Mutating a nanobody against a DUF2087 domain-containing protein

The target, a DUF2087 domain-containing protein from Actinomycetes: MSSRSSPPTVGRRLRLPEYADEATRALFRAFVRDGRLVTLPAKSVRRVQLLDHVAQLFEPGLRYTEPVVTRILSAVYDDHATLRRALVDHGFLSRHHGVYWRSGGTVDV

The starting nanobody, numbered sequentially along the chain: EVQLVESGGGLVQPGGSLRLSCAASDYTSSIDMMGWYRQAPGKGREFVAAIYDGDYINYADSVKGRFTISRDNSKNTVYLQMNSLRAEDTAVYYCAAELDDDDDPRYWGQGTQVTVSS

Structure prediction before any mutation:
């Protein structure tokens, strides 16, 4: 009997947390459809709050090459380059010589 | 055009404290975000901390618990209280702001040097 496993980040979509407060539910209603971002918010605070949810796709303590970052982000937004740049600009990812890692955002679940 | 003027940089020993200030002027719409970035020699610019509309605050992991960002009542001046400074905090610190429009999303100050050295 062969076993089946899926890596946690492959094909992963944005998910509204169970027991999310009303602010989080409103944010997802406005900007997330079928687990994907429809657009990045123009208002900076809404954008950074959404980016924190996107950052949860990346495990703290792991290092990612850019192709892997691209694959993860393409699952949740068509313009992955803009999303990657925003994650760096707002302090969720850091990069050095093509390697990315979590450097901010909510760390628990 | 928005002008951002930083102050408060200097030389300090490890374990010491500094407080940076940044004042914004000549903005044509409300400020959505003010924050701090830093650039060490030979490295890219990195995010430090920001305060957003509604007093939402975000810190880089490397500074959590040591740095505190705050803002005055007029919301045009932001402060960065830096405690327990380390050699790796040595950098030019830049103030940044984003306005409530999409034409030019981010403005920068000239930077202030922070040096942590024995």
């Amino acid at each position: 009997m062969s076993s089946r496993s899926s890596p946690p980040t492959v094909g992963r979509r944005l998910r509204l947390p169970e027991y999310a407060d009303e602010a989080t539910r409103a944010l997802f209603r406005a900007f997330v459809r079928d687990g994907r971002l429809v657009t990045l918010p123009a208002k900076s605070v809404r954008r950074v709050q959404l980016l924190d949810h996107v950052a949860q796709l990346f495990e703290p303590g792991l290092r990612y090459t850019e192709p892997v970052v691209t694959r993860i982000l393409s699952a949740v937004y068509d313009d992955h380059a803009t999303l990657r740049r925003a994650l760096v600009d707002h302090g969720f990812l850091s990069r050095h010589h093509g390697v990315y890692w979590r450097s901010g955002g909510t760390v628990d679940v | 055009e928005v002008q951002l003027v930083e102050s408060g940089g200097g030389l300090v020993q490890p374990g010491g404290s500094l407080r940076l200030s940044c004042a914004a002027s000549d903005y044509t719409s409300s400020i959505d975000m003010m924050g701090w970035y830093r650039q060490a020699p030979g490295k890219g610019r990195e995010f430090v901390a920001a305060i957003y509309d509604g007093d939402y605050i975000n810190y880089a992991d490397s500074v959590k618990g040591r740095f505190t960002i705050s803002r005055d009542n007029s919301k045009n001046t932001v402060y960065l209280q830096m405690n327990s400074l380390r050699a790796e905090d040595t950098a030019v610190y830049y103030c940044a702001a984003e306005l409530d429009d999409d034409d030019d999303p981010r403005y920068w100050g000239q930077g202030t040097q922070v040096t942590v050295s024995s």

All structures and binding effects here are computed, not measured.

The first design pairs Glu98Asp with Asp100Asn in the nanobody's CDR3. Glu98 forms a salt bridge with the target's Arg47 and a hydrogen bond with its Ser44, while Asp100 pairs with its Lys43. Against the starting baseline, the predicted outcome is a large loss. No reliable pose emerges. Shortening one acid and neutralizing the other probably undermines both salt bridges.

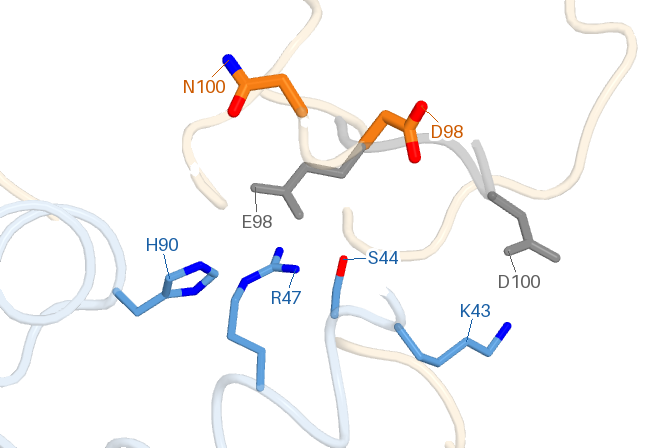
Glu98Asp and Asp100Asn overlaid on the baseline pose near Lys43, Ser44 and Arg47, with old side chains gray, new ones orange and target residues blue. Here and below, any dashes link polar atoms that lie close in one sampled model; only those that persist from model to model count as bonds in the text.

Tyr56Ser removes a CDR2 ring that rests on the target's Val45, Val48 and Gln49. It is predicted to weaken binding sharply. The model cannot place the binder confidently, and serine is presumably too small to cover this largely hydrophobic stretch of helix.

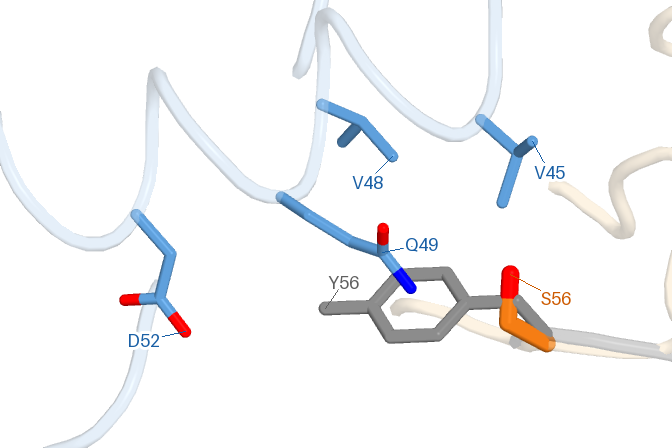
Tyr56Ser overlaid on the baseline pose beside the target's Val45, Val48 and Gln49.

Leu99Arg and Arg106Tyr both fall in CDR3, where Leu99 has no stable target contact and Arg106 grazes the target's Asp89 and His90. The prediction is essentially no change in binding, so the baseline stays. Arg99 remains unengaged. Tyr106 gains a hydrogen bond to His90, perhaps offset by Glu98 losing its bond to Ser44.

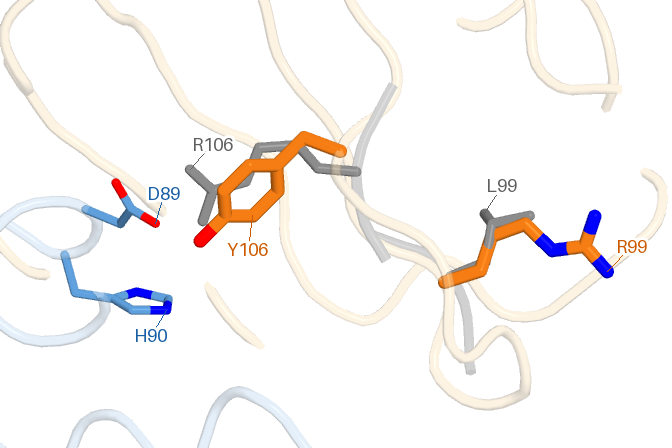
Leu99Arg and Arg106Tyr, with the target's Asp89 and His90.

Next come Asp32Ala in CDR1 and Asp53Met in CDR2. Asp32 pairs with the target's Lys43, lies against Ser44 and hydrogen-bonds to its backbone, whereas Asp53 only brushes Val45. Predicted affinity is compromised. Both replacements make only glancing contact, and the binder's Tyr52 and Tyr56 lose some packing. New contacts, including a salt bridge from its Asp102 to Lys43, apparently fail to compensate.

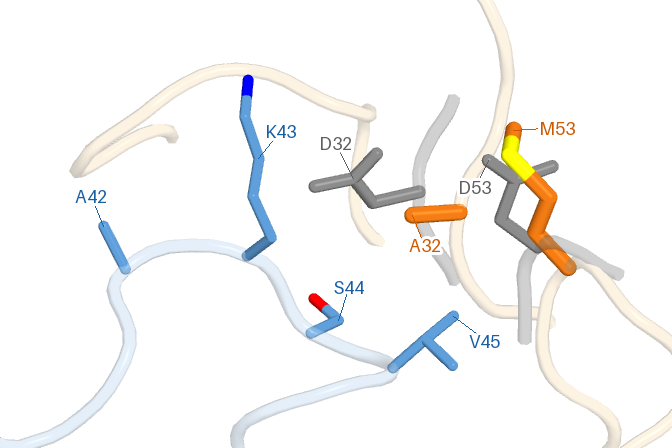
Asp32Ala and Asp53Met near the target's Lys43, Ser44 and Val45.

Asp32Thr changes the same partner of Lys43 and Ser44, alongside Asp102Gly at a CDR3 residue that skims the target's Ala42. The computed result is a loss against the baseline. Thr32 hydrogen-bonds to Ser44, and Gly102 has no lasting contact. The missing salt bridge is a plausible cause, since a hydroxyl supplies no charge.

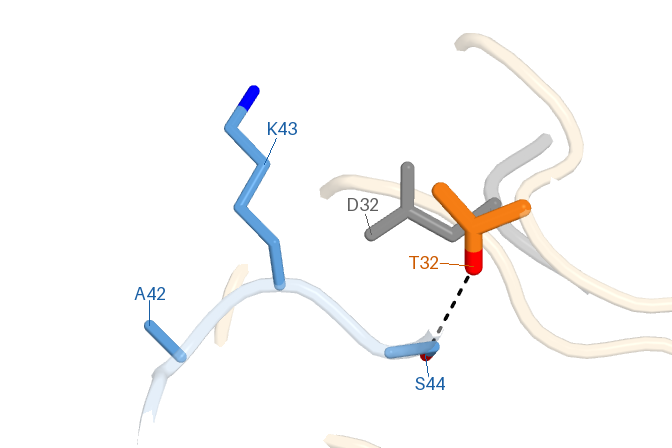
Asp32Thr beside the target's Ala42, Lys43 and Ser44.

Met33Phe, at a CDR1 residue just touching the target's Ser44, is combined with Glu98Asp, which shortens the acid that reaches Ser44 and Arg47. Together they greatly weaken predicted binding. There is no dependable pose to inspect, and this design alone cannot tell us which mutation is responsible.

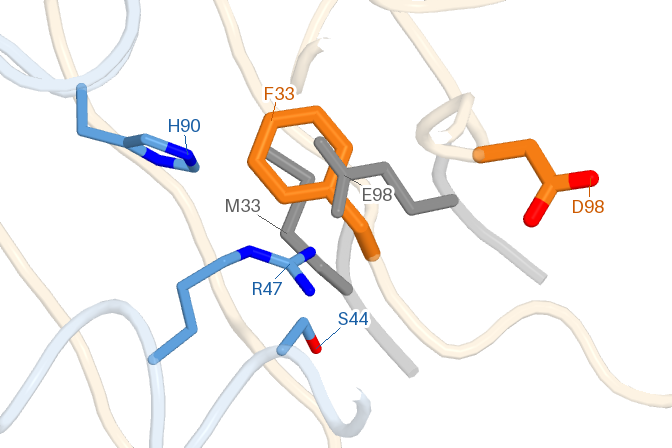
Met33Phe and Glu98Asp near the target's Ser44, Arg47 and His90.

Asp53Asn and Asp102Met replace two acids in light contact with the target's Val45 and Ala42, respectively. The predicted call is reduced binding. Asn53 still brushes Val45 and Met102 now packs against Ala42, so the contacts do not explain the drop. Removing negative charge near the target's Lys43 may contribute.

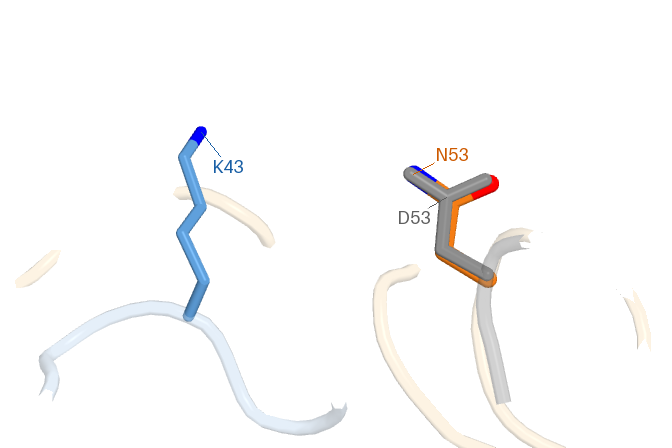
Asp53Asn with the target's Lys43.

Asn58Leu replaces a CDR2 residue that hydrogen-bonds to the backbone of the target's His90, and is accompanied by Asp102Gly beside Ala42. Modelled affinity improves, and both mutations enter the baseline. Leu58 gives up the hydrogen bond but packs against the target's Val48 and Phe92, while Gly102 only grazes Ala42. Covering that hydrophobic patch is the likely benefit, although neither mutation is tested alone.

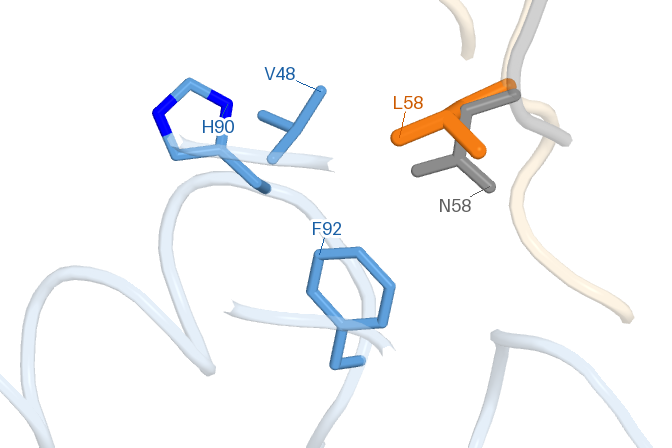
Asn58Leu with the target's Val48, His90 and Phe92.

Glu98Gly and Asp100Glu alter the acids paired with the target's Arg47 and Lys43. Relative to the new baseline, the predicted outcome is a heavy loss. Gly98 makes no stable contact, and Glu100 lies against Lys43 without a salt bridge. Both ion pairs are gone, which suggests that the placement of a charge matters as well as its presence.

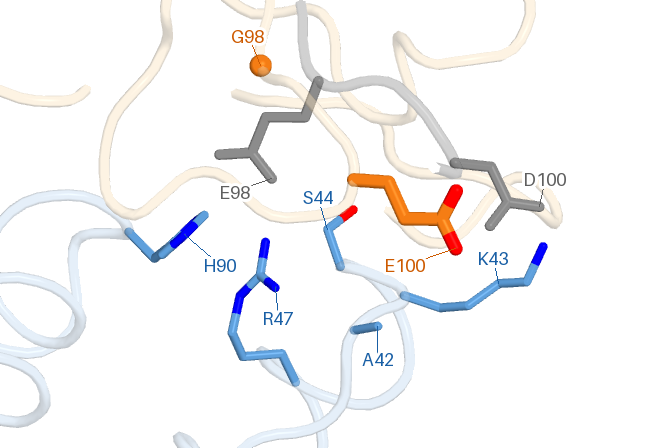
Glu98Gly and Asp100Glu near the target's Lys43, Ser44 and Arg47.

Glu98Asp, at the contact with Ser44 and Arg47, now comes with Arg106Asp. In this baseline Arg106 hydrogen-bonds to the target's His90. The pair is predicted to weaken binding severely. Neither aspartate holds a target contact. Asp98 probably falls short of Arg47, and Asp106 may be repelled by the target's Asp89.

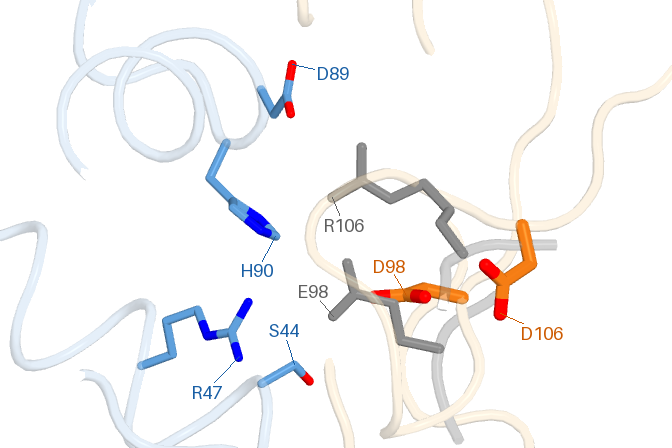
Glu98Asp and Arg106Asp with the target's Ser44, Arg47, Asp89 and His90.

Tyr52Glu replaces a CDR2 ring that lies over the target's Ser44, Val45 and Val48 and hydrogen-bonds to His90. The prediction is much reduced binding. No convincing pose is found, plausibly because a carboxylate is costly to bury against valines and cannot replace the ring's broad surface.

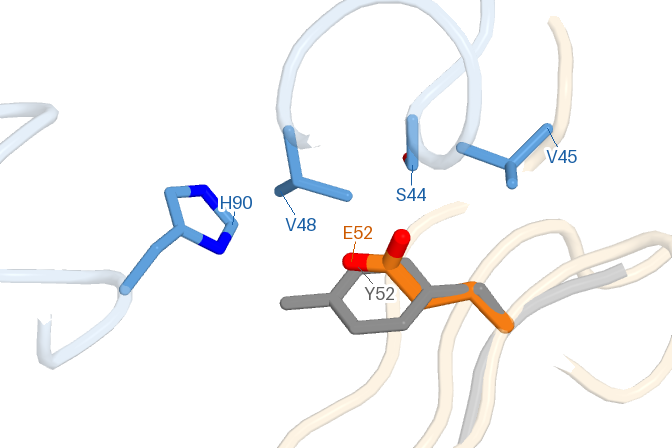
Tyr52Glu overlaid on the baseline pose by the target's Ser44, Val45, Val48 and His90.

Asp32His changes a residue that currently packs against the target's Lys43 and Ser44 and hydrogen-bonds to the Ser44 backbone. Computed affinity is badly compromised. His32 hardly reaches either residue, although the binder's Asp104 picks up a bond to that backbone. A small acid seems to suit this spot near the start of the target's helix better than a bulkier, mostly neutral ring.

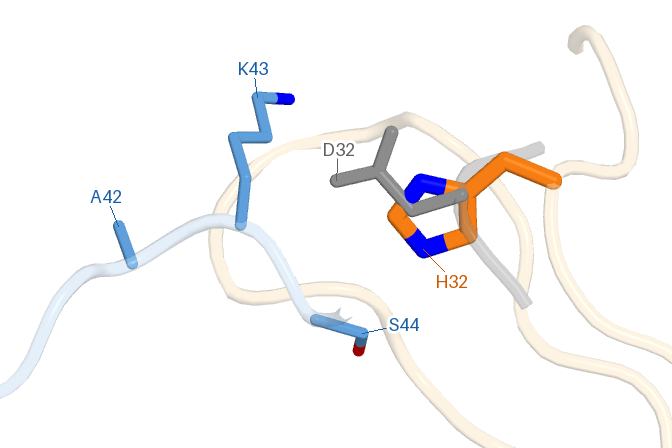
Asp32His beside the target's Ala42, Lys43 and Ser44.

Met33Phe is now tried alone, replacing the methionine that grazes the target's Ser44. The predicted outcome is a gain, and it joins the baseline. Phe33 packs against the target's His90, and this ring contact apparently outweighs the loss of Glu98's hydrogen bond to Ser44. That points to Glu98Asp as the trouble in their earlier pairing, though the baseline was different then.

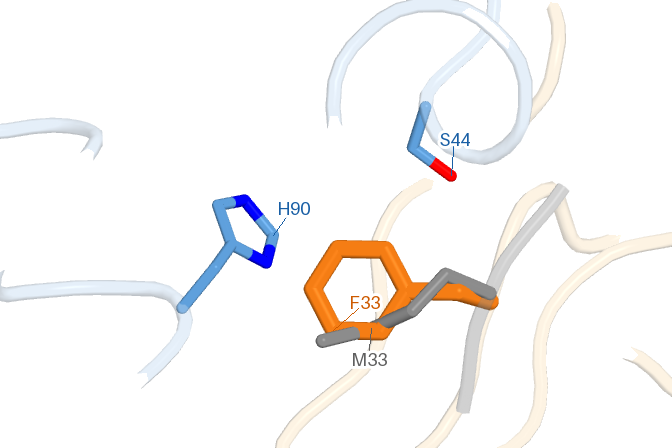
Met33Phe with the target's Ser44 and His90.

Leu58Phe enlarges the side chain sitting on the target's Val48 and Phe92. It weakens predicted binding greatly. With no trustworthy pose the reason is uncertain, but a rigid ring may not fit the space that leucine fills.

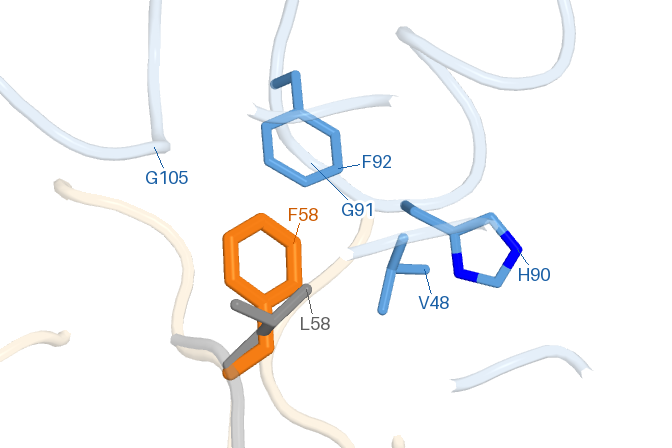
Leu58Phe overlaid on the baseline pose near the target's Val48, His90 and Phe92.

Tyr52Gln puts a neutral amide in place of the ring, which now packs against the target's His90 as well as Ser44, Val45 and Val48. The predicted call is a steep fall in binding. The pose is again unresolved. Since glutamine fares poorly just as glutamate does, lost aromatic packing is a better explanation than charge alone.

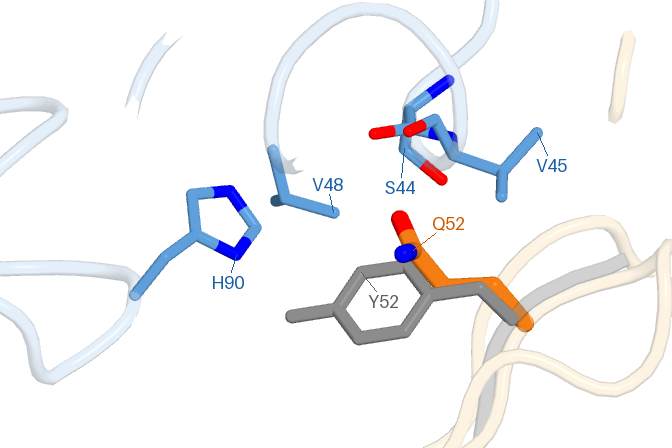
Tyr52Gln overlaid on the baseline pose by the target's Ser44, Val45, Val48 and His90.

Tyr52Thr changes that same ring, together with Asp100Asn at the salt bridge to the target's Lys43. Predicted affinity is severely compromised, and the baseline stands. The model offers no credible pose. Threonine probably cannot span the tyrosine's contacts and asparagine lacks the charge, but their effects cannot be separated.

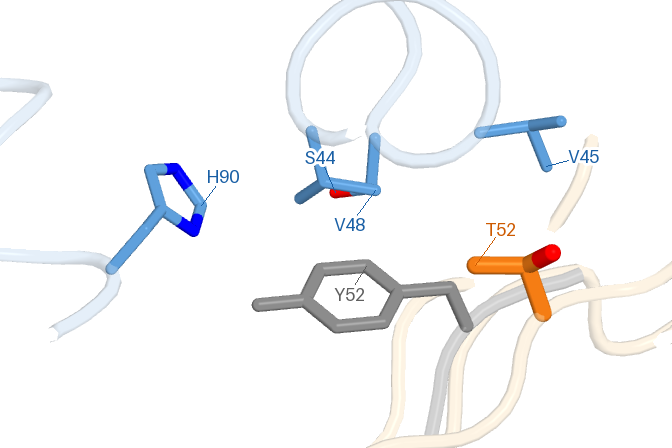
Tyr52Thr and Asp100Asn, with the target's Ser44, Val45, Val48 and His90.

The best design overall carries Met33Phe, Asn58Leu and Asp102Gly. It has a confidently modelled interface and is predicted to bind far better than the starting nanobody.

Its sequence: EVQLVESGGGLVQPGGSLRLSCAASDYTSSIDFMGWYRQAPGKGREFVAAIYDGDYILYADSVKGRFTISRDNSKNTVYLQMNSLRAEDTAVYYCAAELDDGDDPRYWGQGTQVTVSS

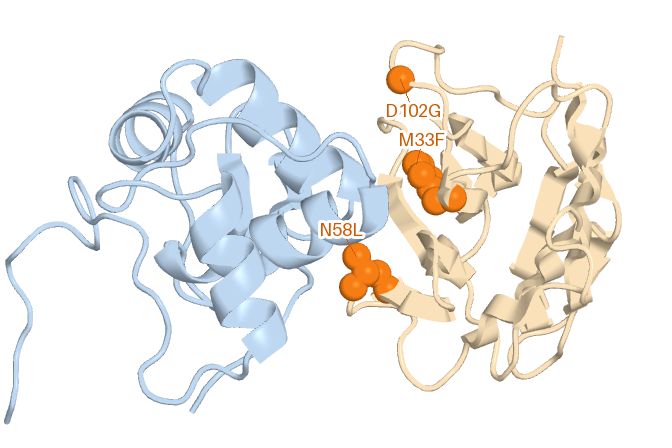
The final complex, with the target pale blue, the binder pale orange and side chains that differ from the start as orange spheres.

Against this target, the predictions favor a well-fitted hydrophobic center. The binder's Tyr52 and Tyr56 cover the target's Val45 and Val48, its Leu58 bridges Val48 and Phe92, and its Phe33 meets His90. Smaller polar replacements for the tyrosines are disfavored, as is phenylalanine at 58.

Beside that center, the predictions favor acids of the right length. In the final model the binder's Asp32, Asp53 and Asp100 pair with the target's Lys43, and its Glu98 reaches Arg47, while its Arg106 pairs with the target's Asp89. The binder's Tyr37, Phe47 and Asp61 add framework contacts around the target's Asp89 to Gly91, Ser103 and Gly104, but remain untested. Every design that changes position 32, 53, 98 or 100 fares worse, although only position 32 is changed alone. The predictions therefore favor keeping those acids, avoiding any shortening of Glu98, and adding nonpolar contact only where the shape allows it.